Substitutions in a minibinder against an Lrp/AsnC family regulator

The target was an Lrp/AsnC family transcriptional regulator from Acidimicrobiia.

Target sequence: MDEIDRKIIGELVNDGRLSVTELSDRINLSLSATSQRMRQLVESGVIQRFTAVLNPDLVGCPIDALVDLRLPADHAFSEIDNELLALPEVVDAMHLTGRFDYQVRLRCASIDALDQLLRNFKEQLGVSETATRLVLSTAAGYPRQPAPSNLGS

Starting binder: MSDEEIIEEAKEKLRKYFEKHASGDPKFQKILEQILENPHIMGQVLEYIGDDDGEIDEEMIEFLKRQ

Predicted structure:
Amino acid sequence: MDEIDRKIIGELVNDGRLSVTELSDRINLSLSATSQRMRQLVESGVIQRFTAVLNPDLVGCPIDALVDLRLPADHAFSEIDNELLALPEVVDAMHLTGRFDYQVRLRCASIDALDQLLRNFKEQLGVSETATRLVLSTAAGYPRQPAPSNLGS
Amino acid sequence: MSDEEIIEEAKEKLRKYFEKHASGDPKFQKILEQILENPHIMGQVLEYIGDDDGEIDEEMIEFLKRQ
């Protein structure tokens, strides 16, 4: 990944809706060269996907919770990843060191919906223990993408 | 302590906590009302709050989480 690719990434992280034309003007390349670099960044996996970021309060999901999950000692972690992905309320999932094996972030419609999710984790996924923190607020401007300036020389 | 007394003590700790940490936020007033109607979730949340404003014993947490 070179300096031009870093500039492309920086522009797209700031505005993912830039057209190829707008991007090519900002980085001073032809449309074809810009398009080719974009395709290579996606194909290589440097850019994983393009998506919309929603305000969950405005789409009926005001409950914001971090839930720690402990799994039985012999559980297959690849299976839990797939099971969590199938749950639309799970908006983030991390495999972690420590007493708990996973932390998930949940966006739910109500406390009763949260309760049902916790019960489903235990009953359907075999989670042995859950511990829950409600998120009171999120600082403006997060989450965001890492700066590409620390790529290898 | 009776089950009802445990639940009422837990409610008081949660009201005090949210008053301190989310005072004046109408969103959290509605969320708190929902939590107070759900002993299982009360237990889940109180487990992390426990030592902040006082003592929530492990017996209270265990009782609530079984609900």
């Amino acid at each position: 990944m070179d300096e031009i690719d870093r500039k492309i990434i920086g522009e797209l992280v700031n505005d993912g809706r830039l057209s190829v034309t707008e991007l090519s003007d900002r980085i001073n390349l032809s449309l074809s060269a810009t398009s080719q670099r974009m395709r290579q960044l996606v194909e290589s996996g440097v850019i994983q996907r393009f998506t919309a970021v929603l305000n969950p309060d405005l789409v009926g999901c005001p409950i914001d919770a971090l839930v720690d999950l402990r799994l039985p000692a012999d559980h297959a972690f690849s299976e839990i990843d797939n099971e969590l992905l199938a749950l639309p309320e799970v908006v983030d999932a991390m495999h972690l060191t420590g007493r708990f094996d996973y932390q998930v972030r949940l966006r739910c419609a109500s406390i009763d919906a949260l309760d049902q999710l916790l019960r489903n984790f235990k009953e359907q996924l075999g989670v042995s223990e859950t511990a829950t923190r409600l998120v009171l607020s999120t600082a403006a401007g997060y989450p965001r993408q890492p700066a590409p300036s620390n790529l290898g020389s | 302590m009776s089950d009802e007394e445990i639940i009422e003590e837990a409610k008081e700790k949660l009201r005090k906590y949210f008053e301190k940490h989310a005072s004046g936020d109408p969103k959290f007033q509605k969320i708190l009302e929902q939590i107070l109607e759900n002993p299982h979730i009360m237990g889940q949340v109180l487990e992390y709050i426990g030592d902040d404003d006082g003592e929530i014993d492990e017996e209270m947490i265990e009782f609530l989480k079984r609900q």

All the structures and binding effects here were computed, and none was measured.

We began with Q34→L, in the binder's second helix. The glutamine rested against the target's I111 and hydrogen-bonded to its backbone. When introduced, this substitution severely impaired predicted binding. Leucine kept the packing but could not make the hydrogen bond, and the binder's N38 lost some of its hold on the target's D112 and D115. Greasy contact alone was apparently not enough here.

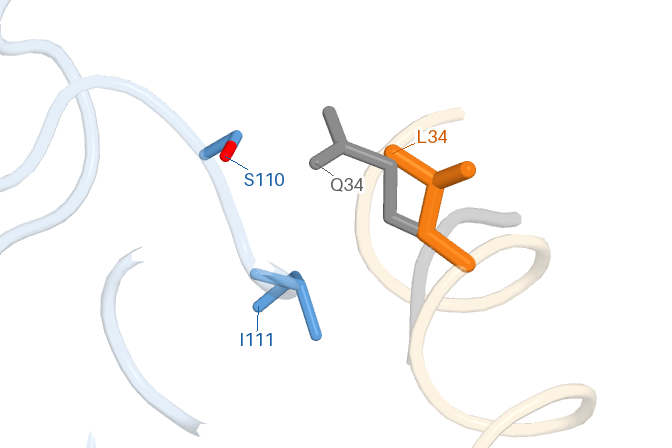
Q34→L beside target S110 and I111, with the old side chain gray, the new one orange and target residues blue. Throughout, dashed lines are the polar contacts of just the one model drawn; the text follows the consensus of the predictions, so the two can differ.

Next door, the binder was changed by I35→V, at an isoleucine that touched the target's I111 and L134. What followed for predicted binding was no net effect, so we kept isoleucine. The shorter valine reached only I111, suggesting that the contact with L134 was dispensable.

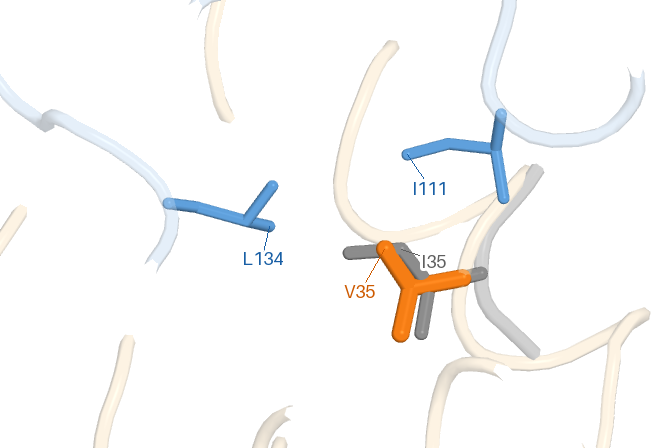
I35→V with target I111 and L134.

Then came K27→Y, in the same helix. The lysine formed a salt bridge with the target's D57, lay against P62 and hydrogen-bonded to its backbone, and sat near the like-charged R107. Predicted affinity decreased relative to the running best. Tyrosine preserved the P62 contacts but lost the salt bridge, which was probably worth more than relief from R107.

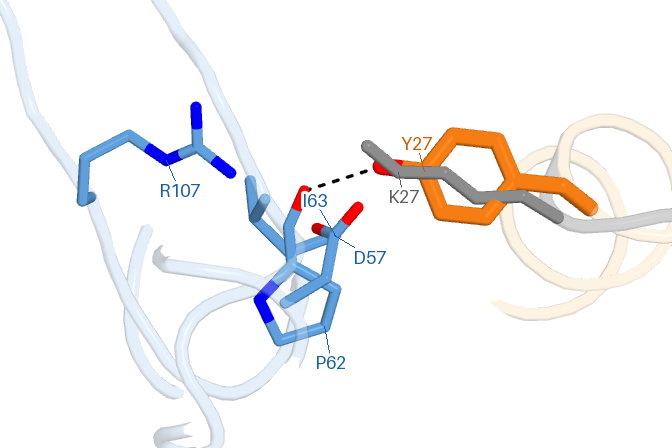
K27→Y with target D57, P62, I63 and R107.

In the binder's third helix, Y48→D replaced a ring that lay along the target's strand at A131, T132 and R133 and hydrogen-bonded to D68. For this variant, predicted binding was steady, and tyrosine stayed. Aspartate touched only R133, and the binder's H40 slipped off the target's L118. The tyrosine seemed to contribute less than its contacts implied.

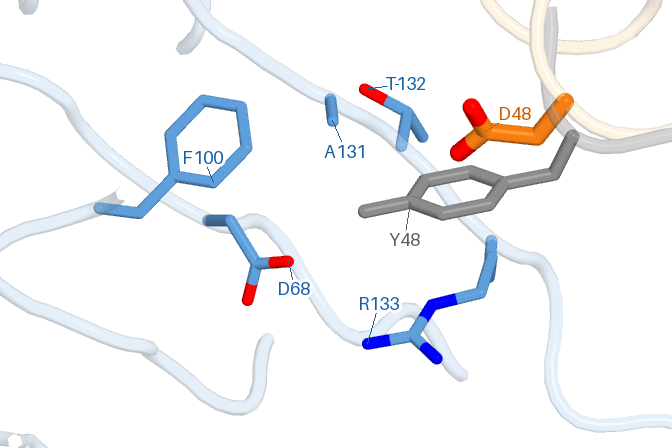
Y48→D with target D68, F100, A131, T132 and R133.

Back in the second helix, I31→A trimmed a side chain that nestled against the target's I63 and I111. Once it was made, the binder was expected to grip more loosely than the running best. Alanine only grazed those residues, and although the binder's F28 picked up the target's V135, its N38 stopped packing on D115. The hydrophobic patch probably needed a larger side chain to cover it.

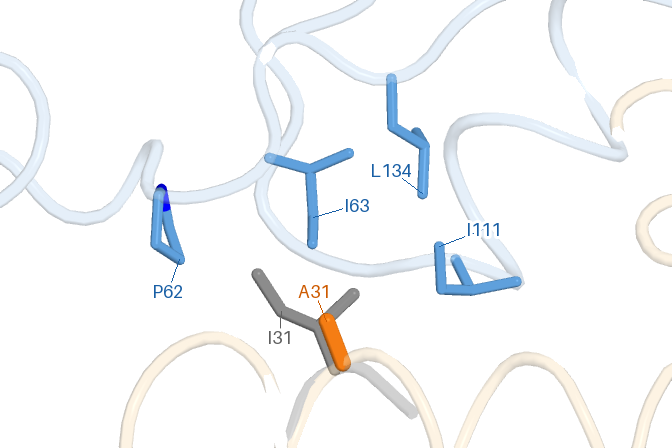
I31→A with target P62, I63, I111 and L134.

In the binder's fourth helix, K65→T replaced a lysine that hydrogen-bonded to the backbone of the target's T130. This substitution impaired predicted binding. Threonine made no lasting contact, presumably because it was too short to reach the strand.

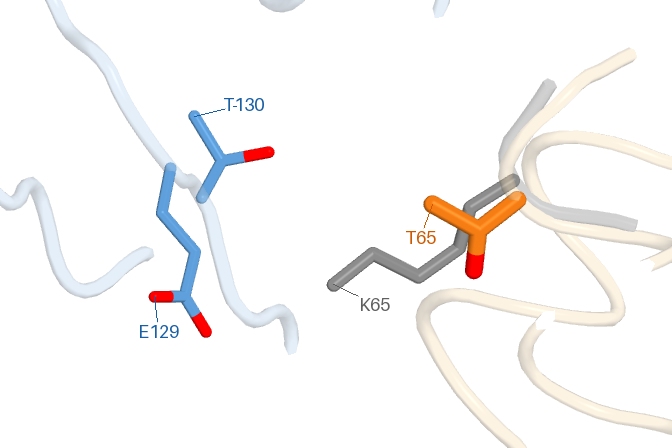
K65→T with target E129 and T130.

The binder was next changed by V45→L, where a third-helix valine leaned on the target's L134. What followed was a predicted enhancement, and this variant became the running best. Leucine touched T132 as well as L134, so its extra reach likely filled space that valine had left open.

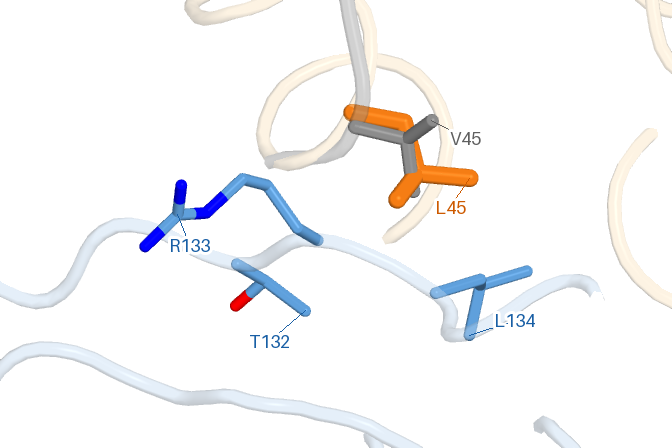
V45→L with target T132, R133 and L134.

With leucine in place, we tried Q34→M, returning to the binder glutamine that touched the target's I111 and bonded to its backbone. Computed affinity decreased relative to the running best. Methionine, like leucine at this position, kept the packing and lost the hydrogen bond, which strengthened the case that the glutamine's amide mattered.

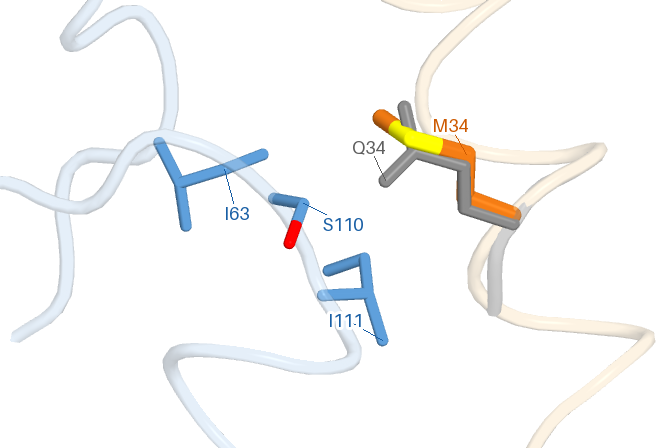
Q34→M with target I63, S110 and I111.

L45→W enlarged the binder residue that now lay against the target's T132 and L134. For this variant, predicted binding was far lower. The binder could not be placed on the target with confidence, so we had no contacts to read. Plausibly, a space that suited leucine could not hold a rigid double ring.

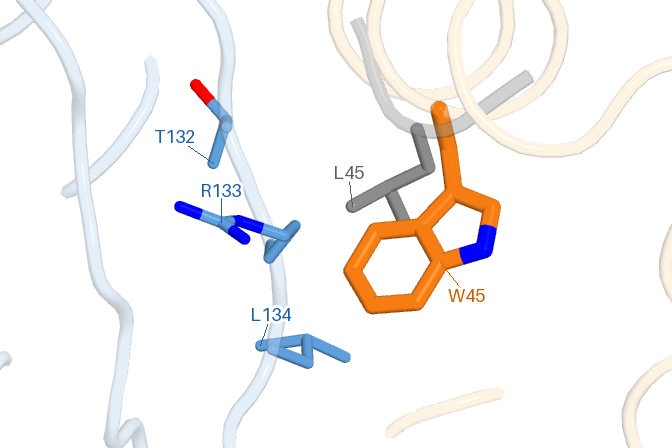
L45→W with target T132, R133 and L134.

Y48→W put tryptophan in place of the binder tyrosine that bonded to the target's D68 and covered A131 through R133. With it, the binder was expected to grip about as tightly as the running best, and tyrosine again stayed. Tryptophan lay on A131 and R133 and traded the D68 hydrogen bond for one to the T132 backbone. Since aspartate had also been tolerated, this looked like a forgiving position.

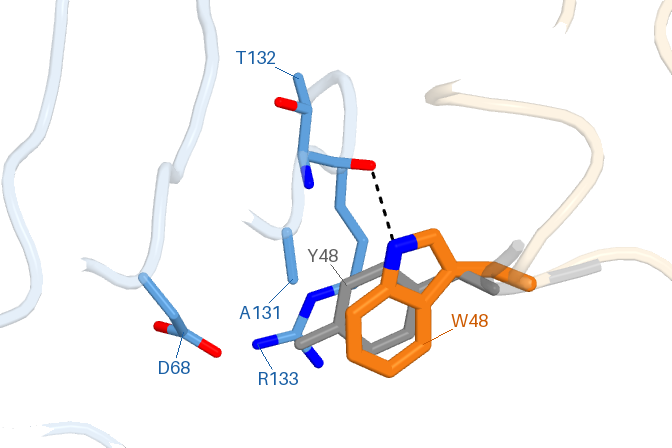
Y48→W with target D68, A131, T132 and R133.

The next variant combined F18→I, I35→M and Y48→L. The binder's F18, in its first helix, brushed the target's L134 and L136, its I35 now touched only I111, and its Y48 contacted D68 and A131 through R133. Introduced together, these substitutions impaired predicted binding. I18 had no stable contact, M35 added L134, and L48 kept only A131 and R133, while the binder's E47 no longer sat close to the target's E129. We could not assign the loss to any one change.

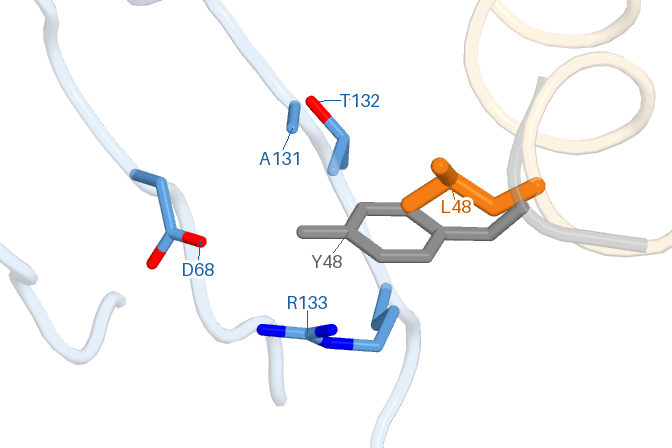
Y48→L with target D68, A131, T132 and R133.

The binder was then changed by I35→Q alone, at the isoleucine resting on the target's I111. What followed was a large predicted impairment. No reliable bound arrangement emerged. Since valine had been acceptable, the likely trouble was a polar amide in a hydrophobic spot, which may have disturbed the interface or the binder's own fold.

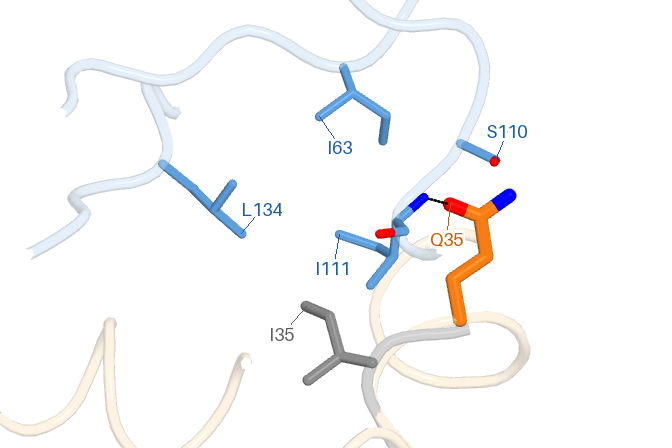
I35→Q with target I63, S110, I111 and L134.

Another variant brought together Q44→E, E47→Q and I56→V. In the binder's third helix, Q44 touched the target's L118 and hydrogen-bonded to T130 and T132, while E47 sat near the like-charged E129. The binder's I56, in a loop, had no regular target contact. Predicted affinity increased relative to the running best, and all three substitutions were carried forward.

E44 kept the glutamine's contacts and added a salt bridge with the target's K122, packing on T130, and hydrogen bonds to the backbone of A131 and T132, including a backbone-to-backbone bond with T132. Q47 bonded to the T130 backbone and lay on A131, while V56 stayed clear of the target. Elsewhere, the binder's Y48 came off T132 and its K65 was now near the like-charged K122. Better charge matching and fuller bonding to the strand could explain the gain, though no substitution was tested alone.

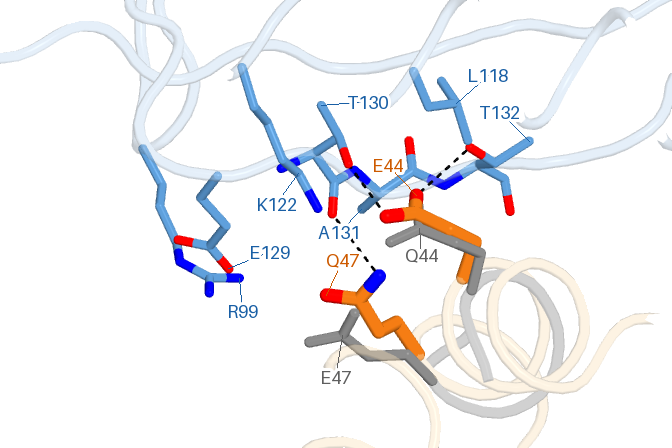
Q44→E and E47→Q with target R99, L118, K122 and E129 through T132.

Q47→K then replaced the new binder glutamine, which bonded to the target's T130 backbone and touched A131. For this variant, predicted binding was lower. Lysine kept A131 and formed a salt bridge with E129, but it lost the backbone bond and came near the positive R99, while the binder's L45 gave up a contact it had acquired with R133. With both charges nearby on the target, a neutral hydrogen-bonding side chain may have been the better fit.

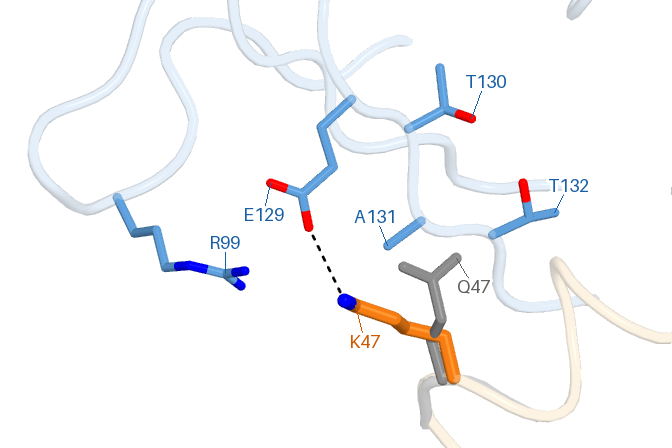
Q47→K with target R99 and E129 through T132.

Next came F18→E, I35→A and N38→Q. The binder's F18 skimmed the target's L134 and L136, and its I35 touched I111. Its N38, in the loop between the second and third helices, lay against I111 and D115 and hydrogen-bonded to D112 and D115. Once these were made, the binder was expected to grip far more loosely than the running best.

E18 held no contact, and A35 and Q38 scarcely reached their partners. The binder's K27 and Q34 lost their bonds to the target backbone, although its H40 gained contacts with L118 and K122. The hold around the target's I111 seemed to have loosened broadly, with no single substitution identifiable as the cause.

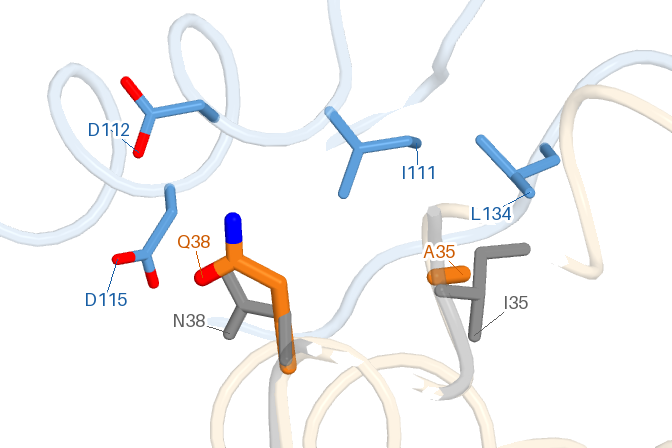
N38→Q and I35→A with target I111, D112, D115 and L134.

At the binder's C-terminus, Q67→M changed a residue whose backbone hydrogen-bonded to the target's R119. This substitution had no appreciable effect on predicted binding, and glutamine stayed. Methionine made the same bond, as one might expect when the side chain takes no part in it.

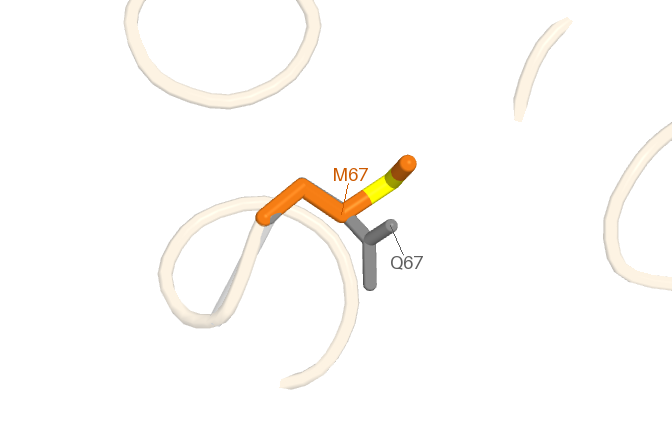
Q67→M, with no target residue near enough to be drawn.

The binder was then changed by F18→W, H40→V and Q47→M. Its F18 lightly touched the target's L134 and L136, its H40 in the third helix bonded to D115 and lay against D115 and R119, and its Q47 contacted the T130 backbone and A131. What followed was a predicted impairment. W18 settled on L134, but V40 kept only packing on D115, M47 kept only A131, and the binder's Q67 lost its bond to R119. The missing hydrogen bonds may have outweighed the new packing, though the effects could not be separated.

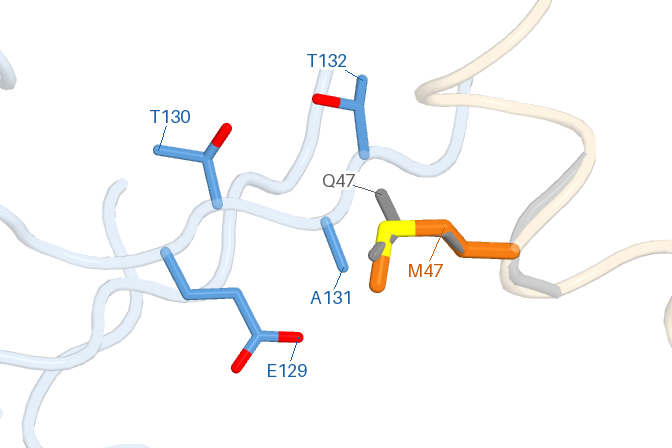
Q47→M with target E129, T130, A131 and T132.

We also tried Q34→L, I35→W and H40→W together. The binder's Q34 and I35 both touched the target's I111, with Q34 bonding to its backbone, while its H40 engaged D115 and R119. Predicted affinity decreased sharply relative to the running best. The binding mode was too uncertain to interpret. Q34→L had been very costly alone, and the tryptophans may have added crowding, but their share was unknown.

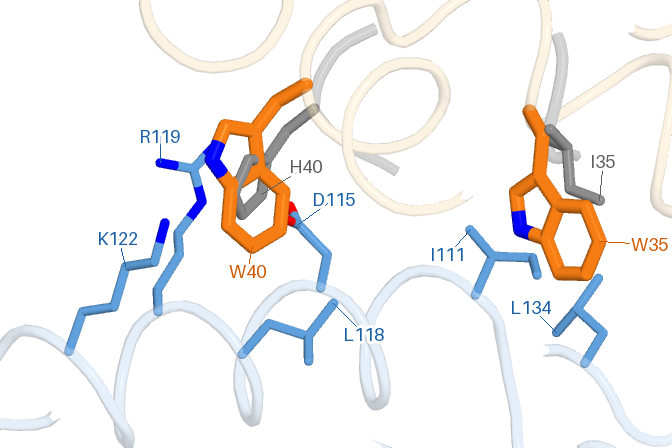
H40→W and I35→W with target I111, D115, L118, R119, K122 and L134.

The best design overall carried Q44→E, V45→L, E47→Q and I56→V. It was predicted to bind far better than the starting binder, with a confidently modelled interface.

Final binder: MSDEEIIEEAKEKLRKYFEKHASGDPKFQKILEQILENPHIMGELLQYIGDDDGEVDEEMIEFLKRQ

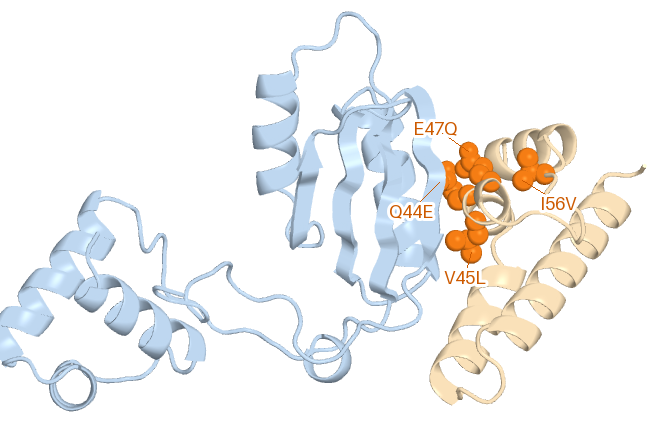
The whole final complex, with the target pale blue, the binder pale orange and the side chains that differ from the start as orange spheres.

So what did this target want? Around its I63 and I111, the predictions favored hydrophobic side chains of moderate size, with isoleucine at binder position 31 and isoleucine or valine at 35. They also favored polar partners nearby, namely the binder's Q34 for the I111 backbone and its K27 for D57. The binder's N38 and H40 supplied hydrogen bonds on the target's acidic D112 and D115 patch, though they were changed only in combinations, and its I41 packed alongside, untested.

Along the target's strand from T130 to L134, the predictions favored leucine at binder position 45, the long reach of lysine at 65, and, as a set that also included V56, glutamate at 44 facing the target's K122 with neutral glutamine at 47. Binder positions 48 and 67 tolerated the single substitutions tried. The things to avoid, by these predictions, were a purely hydrophobic side chain at 34, alanine at 31, a polar amide at 35, tryptophan at 45, lysine at 47, and giving up the lysines at 27 and 65.